An antibody approaching this site on a class I adenylate-forming enzyme family protein from Actinomycetes has to solve two chemical problems at once. The largely helical surface carries acidic and basic side chains close together, and between them lie aromatic rings and small nonpolar residues. The binder must cover the nonpolar parts while leaving each charge with a partner or access to water.

The target sequence is: TKDADGYYTIVDRKKDLIIRGGYNVYPREVEEILYQHPAVAEAAVIGIQHAELGEEVGAAVALKPGAEVDPEELKNFVRDRLAAYKYPRSVWLVDALPKGPTGKILRRKVERSE

The starting antibody Fv is: VH: QVQLVQSGAEVKKPGSSVKVSCKASGYTSDTADIHWVRQAPGQGLEWMGWIYPYTGLTQYNEKFKGRVTITADKSTSTAYMELSSLRSEDTAVYYCARVVNQYAYWGQGTTVTVSS VL: DIQMTQSPSSLSASVGDRVTITCKASQNVEEFVAWYQQKPGKAPKSLISSASTLHSGVPSRFSGSGSGTDFTLTISSLQPEDFATYFCQQLFGGPRTFGQGTKVEIK

Computed backbone of the complex, before any changes:
Amino acid sequence: TKDADGYYTIVDRKKDLIIRGGYNVYPREVEEILYQHPAVAEAAVIGIQHAELGEEVGAAVALKPGAEVDPEELKNFVRDRLAAYKYPRSVWLVDALPKGPTGKILRRKVERSE
Amino acid sequence: QVQLVQSGAEVKKPGSSVKVSCKASGYTSDTADIHWVRQAPGQGLEWMGWIYPYTGLTQYNEKFKGRVTITADKSTSTAYMELSSLRSEDTAVYYCARVVNQYAYWGQGTTVTVSS
Amino acid sequence: DIQMTQSPSSLSASVGDRVTITCKASQNVEEFVAWYQQKPGKAPKSLISSASTLHSGVPSRFSGSGSGTDFTLTISSLQPEDFATYFCQQLFGGPRTFGQGTKVEIK
Repeated sequence: TKDADGYYTIVDRKKDLIIRGGYNVYPREVEEILYQHPAVAEAAVIGIQHAELGEEVGAAVALKPGAEVDPEELKNFVRDRLAAYKYPRSVWLVDALPKGPTGKILRRKVERSE
Repeated sequence: QVQLVQSGAEVKKPGSSVKVSCKASGYTSDTADIHWVRQAPGQGLEWMGWIYPYTGLTQYNEKFKGRVTITADKSTSTAYMELSSLRSEDTAVYYCARVVNQYAYWGQGTTVTVSS
Repeated sequence: DIQMTQSPSSLSASVGDRVTITCKASQNVEEFVAWYQQKPGKAPKSLISSASTLHSGVPSRFSGSGSGTDFTLTISSLQPEDFATYFCQQLFGGPRTFGQGTKVEIK
């Protein structure tokens, strides 16, 4: 959150880094690409525990009303536009993402469903 | 199937600019990118950058250090590449390519000759 | 930038020969390499994506393999129409760099 003096408090922020096999992946960078897709309303990118990589990249995505898209298309959309180690290997569609009192998406409460 | 038609050959003097167009006809996708690649005479291929025409998102090869500008007009299904401050080593065939899921369809190429 | 180094830079072969072209990446690019064919005076054509996936309409004599840093394009039985220059391209990260090309000449 941002206080009256414009300072951000990091106490309310989850770590913004996924380390995939030694590569840094920043959830916000991946989310910003997903938002470029015409069907995407909301996205949350998270690290998923992975035996060999430490973490793998996953994404929960809510679509715009009436939109339909194959999760594979969303993976390829990111793959075409970022370095290949960054694209989510798991994408699952959700009705809505978990949010805090301010309406901000809470990445830490996102759970993989696929 | 999408066809890409590029603008015609150009002869330019050093220090000037060139703007090459690339029009897509047939089926077009909201999720396709347009890439620009050049090939100097007798040389290999050199990637210049891409644009996602739906939103205007771009990525450039740093080699060109701000001399290249890639734009798109979604209403006409046309992408443009402008290269400024031309030098003799910019003489090349300039290609556009439509890319979806890493599958590329190439335009016919535009020859740009830079000479005094 | 990730460098892609092709070898050989040129080769001569007879119709029916097996031809192997290699491409080495300066760092791990996983499977994210594409191969292109370019005939004189023509635009390049896509042959292979993701190291080994053959594009529609490409003859089955073409195949690709590799992952990580070492990639191979193979033509199992060279045909007269395969005279061309072949390029690899990495699609893993940064500028989408190409190898310098391999010219294949028919003896």

Residues are numbered sequentially along each chain, and antibody residues are labelled heavy or light. All structures and effects described here come from prediction, and none has been measured. Each variant is compared with the parent, the best design up to that point.

At the start, the heavy chain gathers around target Q36, P38, F77, D80 and R81. The light chain covers target Y23, A84, Y85 and Y87, with light E30 forming salt bridges to target R20 and R89.

With heavy T31F+D33L and light F92W, the modelled interface is essentially unchanged. In CDR-H1, heavy T31 lies against target P38 and F77, whereas the phenylalanine touches H37, P38 and E73; both make a backbone hydrogen bond to target R81. Heavy L33 replaces a salt bridge to that arginine with packing against target D80 and R81. In CDR-L3, light W92 keeps the old contacts and adds packing on target A84. Gains and losses may cancel, and the parent stays.

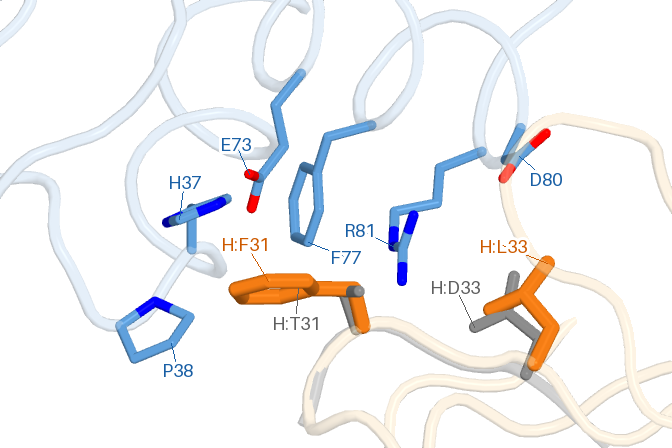
Heavy T31F+D33L near target P38, F77 and R81, with old side chains in gray, new ones in orange and target residues in blue. Throughout, dashed lines are the polar contacts of just the one model drawn; only those that persist from model to model count as bonds in the text.

Heavy D30T makes the modelled interaction much stronger. Both the aspartate and the threonine only graze target P38, so direct contact does not explain the effect. Hydrogen bonds appear elsewhere: heavy Q102 to target D80, light S50 to target R79, and light L91 to target A84, backbone to backbone. Removing a charge from CDR-H1 may let the whole Fv settle differently. This variant becomes the parent.

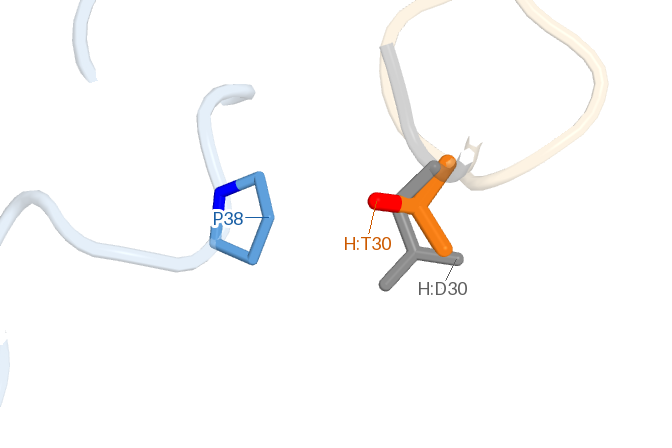
Heavy D30T beside target P38.

Light F32W leaves the modelled interaction about as strong as before. Either ring in CDR-L1 rests on target R79, A84 and Y87, while the hydrogen bond to R79 passes from light S50 to heavy Q102. The larger ring apparently fits but finds no new partner, and the change is dropped.

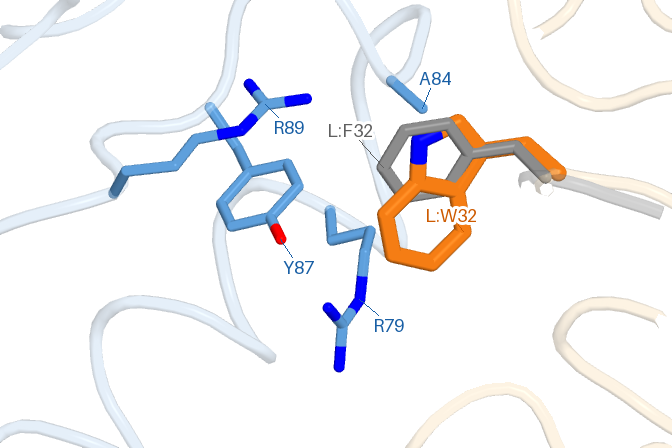
Light F32W among target R79, A84, Y87 and R89.

Under heavy S29F+D33T+V100E, the modelled interface deteriorates sharply. Heavy position 29 has no stable target contact in either form. Heavy T33 still packs on target R81, but the salt bridge passes to heavy E100 in CDR-H3, which also sits close to the like charge of target D80. Heavy T31, Y54 and T55 lose contacts with target F77, P38 and Q36, respectively. Charge repulsion may contribute, although no single change can be blamed.

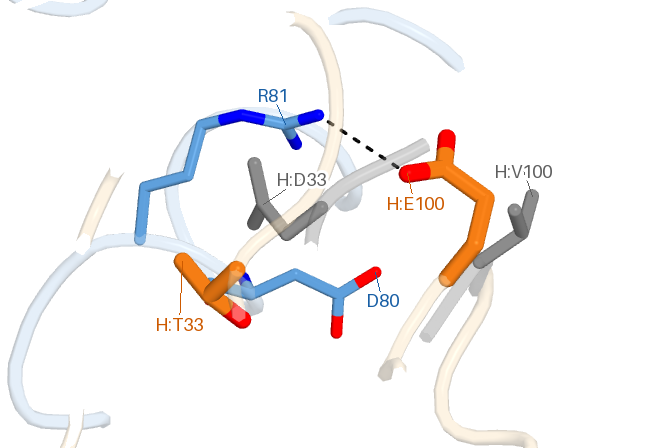
Heavy D33T+V100E beside target D80 and R81.

Heavy D33Y+Y52M with light G93D gives a much weaker modelled interaction. In the parent, heavy D33 pairs with target R81, heavy Y52 in CDR-H2 covers target Q36, F77 and R81, and light G93 skims target A83 and Y85. The variant cannot be placed reliably on the target, so its contacts are unknown. Altering two neighbours of target R81 together is one possible cause.

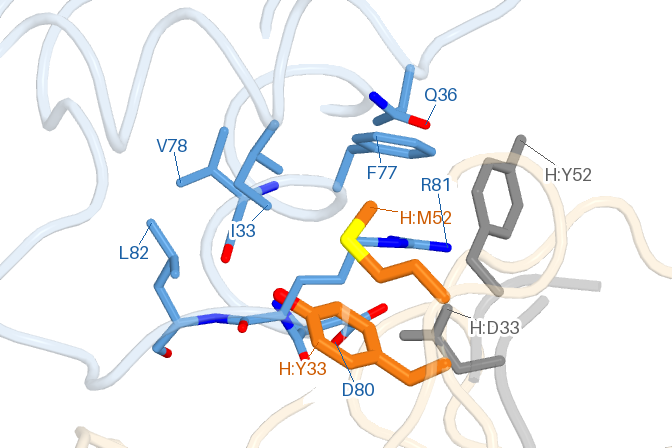
Heavy Y52M+D33Y laid onto the parent's pose, near target Q36, F77 and R81.

The combination light S50E+L91F+G93I causes a large deterioration of the modelled interface. Locally, each change looks reasonable. Light E50 in CDR-L2 turns a hydrogen bond with target R79 into a salt bridge, light F91 keeps its backbone bond to target A84 and packs there too, and light I93 reaches target Y23 and Y85. However, light F32 loses its packing on target R79. The added bulk may strain the loops; more contacts need not mean a better fit.

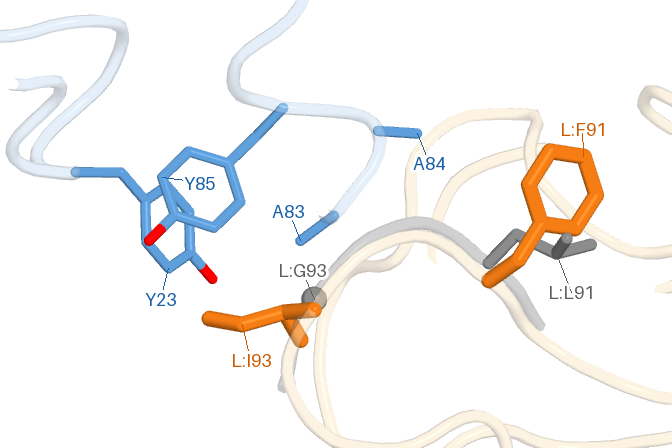
Light L91F+G93I near target Y23, A83, A84 and Y85.

When heavy T31Y is made alone, the modelled interaction gets much weaker. The backbone hydrogen bond to target R81 survives, but the side chain now packs on target P38 instead of F77. In this parent, the ring seems unable to cover both, and leaving F77 may be costly.

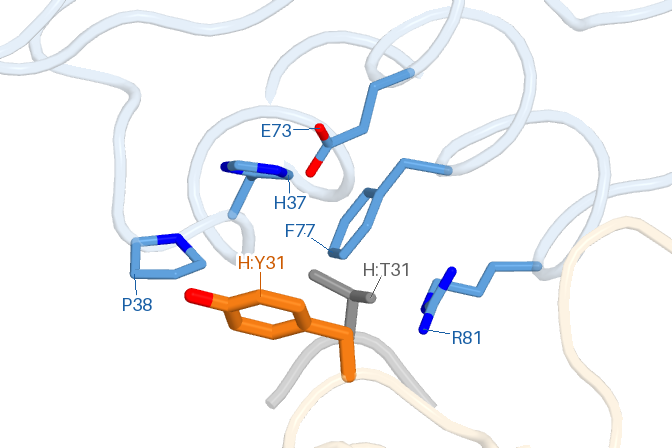
Heavy T31Y near target H37, P38, F77 and R81.

Heavy Y52L has little effect on the modelled interface. The leucine retains target Q36 but gives up the tyrosine's packing on F77 and R81, and heavy Y54 leaves target P38. Meanwhile, heavy T31 picks up target H37 and P38, and heavy V99 packs on target D80. These shifts may compensate, and the parent is retained.

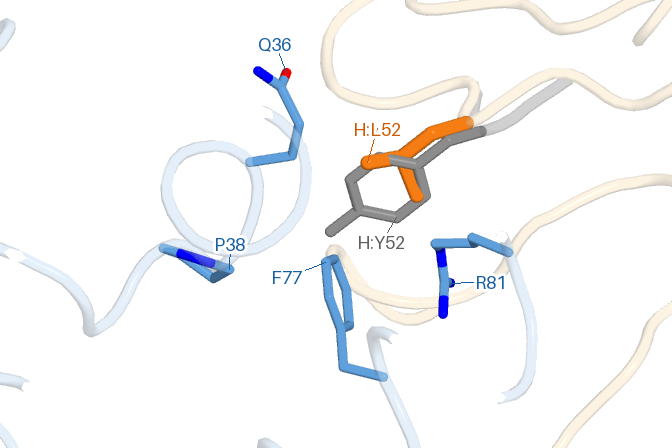
Heavy Y52L near target Q36, P38, F77 and R81.

With light S50Y, the modelled interface deteriorates markedly. The tyrosine hydrogen-bonds to target R79, as the serine does, and also packs against it. Yet heavy Q102 loses both its packing on that arginine and its backbone bond to target D80, while heavy T31 leaves target F77. The ring probably competes with CDR-H3 for space.

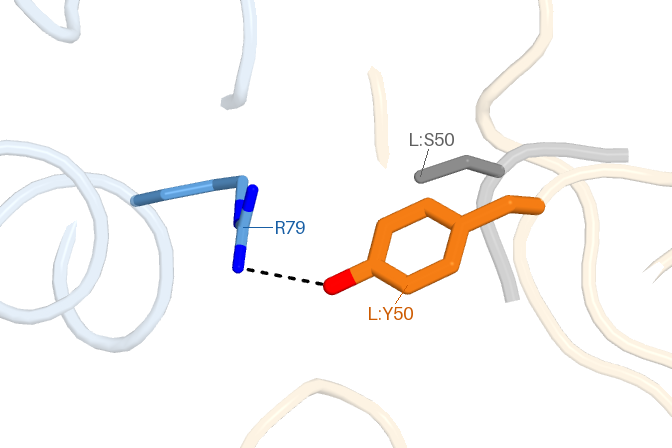
Light S50Y beside target R79.

Heavy T31Y+D33T with light G94D improves the modelled interface. Heavy Y31 now spans target H37, P38 and F77 and keeps the backbone bond to R81. Heavy T33 packs on target R81 without the former salt bridge. In CDR-L3, where glycine only brushes target A83, light D94 forms a salt bridge with target K86, although light R96 loses its bond to the backbone of target D80. The contrast with heavy T31Y alone suggests that the ring's value depends on the accompanying changes. All three pass into the new parent.

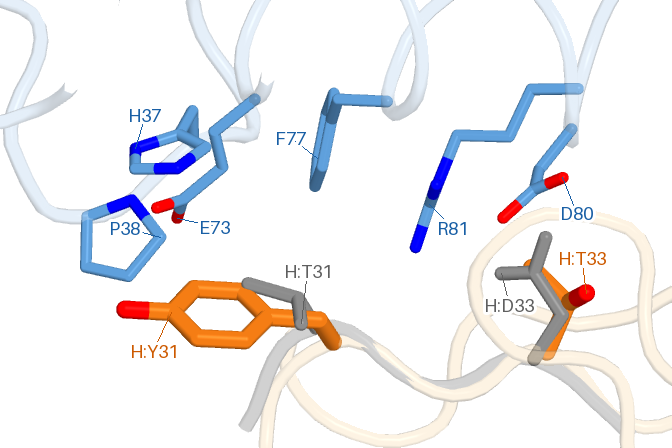
Heavy T31Y+D33T near target H37, P38, F77, D80 and R81.

For heavy S29F+Y52L+V99T, the modelled interaction is far weaker. Heavy F29, like the serine, has no lasting target contact, and heavy position 99 in CDR-H3 still only grazes target D80. Heavy L52 keeps target Q36 but loses F77 and R81. Heavy Y31 also leaves target H37 and F77, and heavy T33 trades packing on target R81 for a hydrogen bond. Losing both aromatic partners of target F77 plausibly matters.

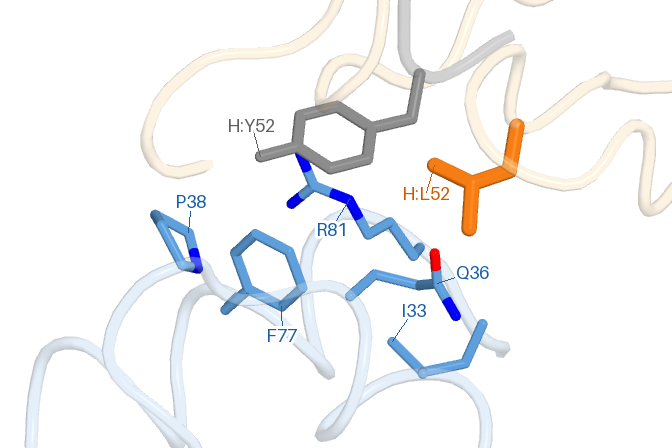
Heavy Y52L near target I33, Q36, F77 and R81.

Heavy S29F by itself weakens the modelled interaction. Neither side chain engages the target, yet heavy Y31 again loses target H37 and F77, and heavy T33 again switches from packing to hydrogen bonding at target R81. A new bond from heavy Q102 to target N76 does not make up the difference. The bulky ring probably reshapes CDR-H1, acting on the interface indirectly.

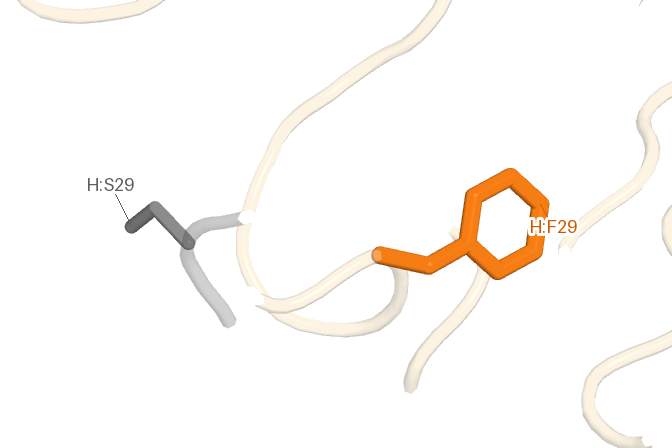
Heavy S29F, with the parent laid onto the variant's pose and no target residue close enough to draw.

The modelled interface deteriorates greatly with heavy S29F+Y52L+V100E. Heavy F29 remains off the target, heavy L52 holds target Q36 and R81 but not F77, and heavy E100, like the valine, scarcely meets target D80. Heavy Y31 loses target H37, heavy Y54 loses target P38, and the salt bridge from light D94 to target K86 breaks. The disturbance thus reaches both chains.

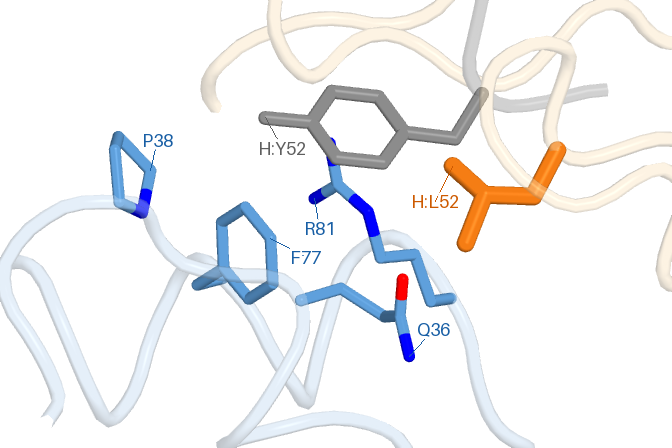
Heavy Y52L near target Q36, P38, F77 and R81.

Heavy S29F+V99T+V100E makes the modelled interaction substantially weaker. Heavy position 29 stays out of contact, and the two CDR-H3 residues remain at the fringe of target D80. Heavy T33 gains a hydrogen bond to target R81, as does heavy Q102 to target N76 and R79, but heavy Y31 loses its packing on target H37, P38 and F77. Extra polar contacts seem a poor substitute for that nonpolar cover.

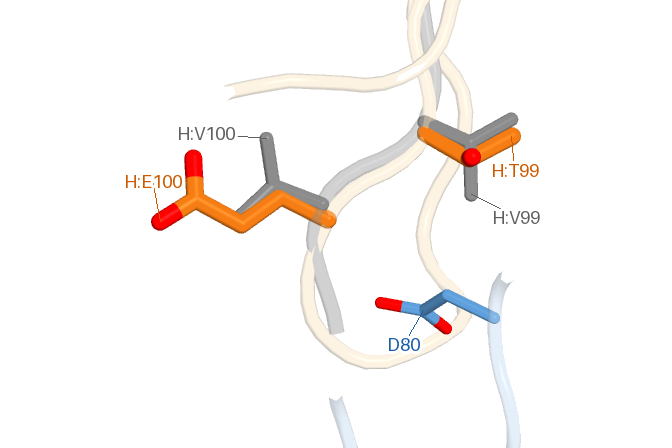
Heavy V99T+V100E near target D80.

Heavy V99T alone leaves the modelled interface about level. The valine's marginal contact with target D80 disappears, and heavy T33 hydrogen-bonds to target R81 instead of packing on it. Threonine resembles valine in size and branching, which may explain the tolerance. The parent is kept.

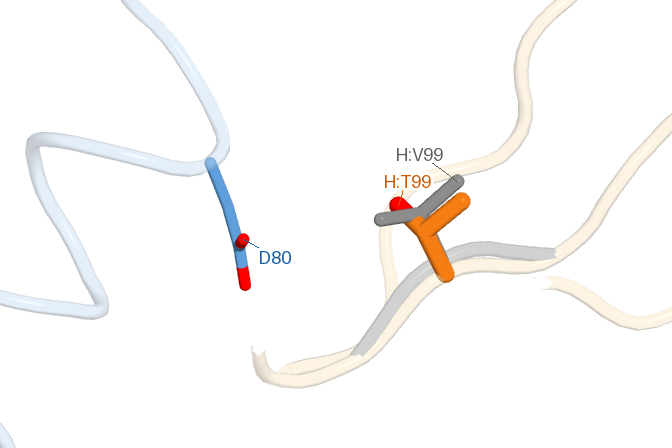
Heavy V99T near target D80.

With light D94I, the modelled interaction gets much weaker. The isoleucine packs on target A83 but cannot replace the salt bridge to K86. Heavy W50 also loses its hydrogen bond to the backbone of target R81, and light F92 loses its backbone bond to target Y85. The aspartate therefore appears to help anchor CDR-L3.

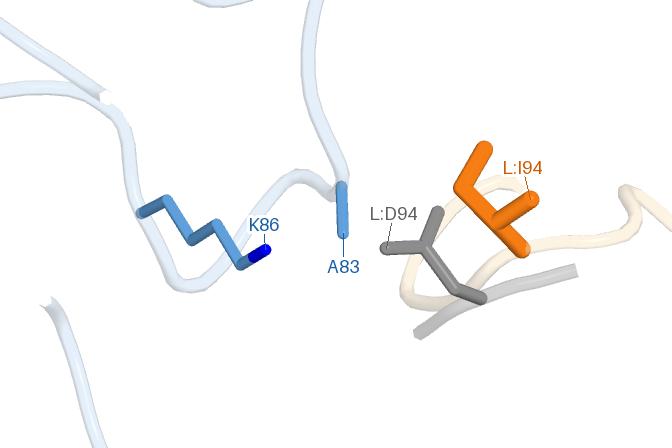
Light D94I near target A83 and K86.

The best design overall carries heavy D30T+T31Y+D33T and light G94D. Its modelled interface is confidently placed and much improved over the start.

Its sequence is: VH: QVQLVQSGAEVKKPGSSVKVSCKASGYTSTYATIHWVRQAPGQGLEWMGWIYPYTGLTQYNEKFKGRVTITADKSTSTAYMELSSLRSEDTAVYYCARVVNQYAYWGQGTTVTVSS VL: DIQMTQSPSSLSASVGDRVTITCKASQNVEEFVAWYQQKPGKAPKSLISSASTLHSGVPSRFSGSGSGTDFTLTISSLQPEDFATYFCQQLFGDPRTFGQGTKVEIK

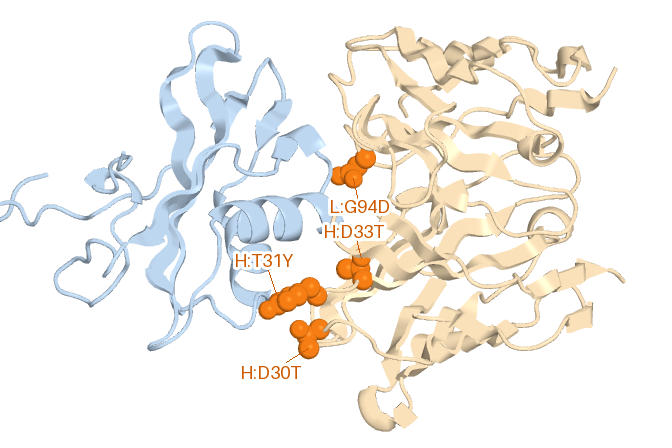
The final complex, with the target in pale blue, the antibody in pale orange and side chains that differ from the start as orange spheres.

For this target, the predictions favor packing around P38, F77 and R81, supplied by heavy Y31, T33, W50, Y52 and Y54. Tyrosine at heavy 31 succeeds only alongside heavy T33 and light D94, and threonine is preferred to aspartate at heavy 30. Heavy N101 and Q102 hold target D80 through hydrogen bonds, while aromatics at light 32 and 92 cover the region around target A84. Acidic side chains suit the places where they meet basic partners: light E30 at target R20 and R89, and light D94 at target K86.

The predictions favor keeping serine at heavy 29 and light 50, and disfavor trading the acid at light 94 for isoleucine. Glutamate at heavy 100, near target D80, and added bulk at light 91 and 93 also warrant caution, though these appear only in combinations. A new contact is expected to help most when it leaves the surrounding ones intact.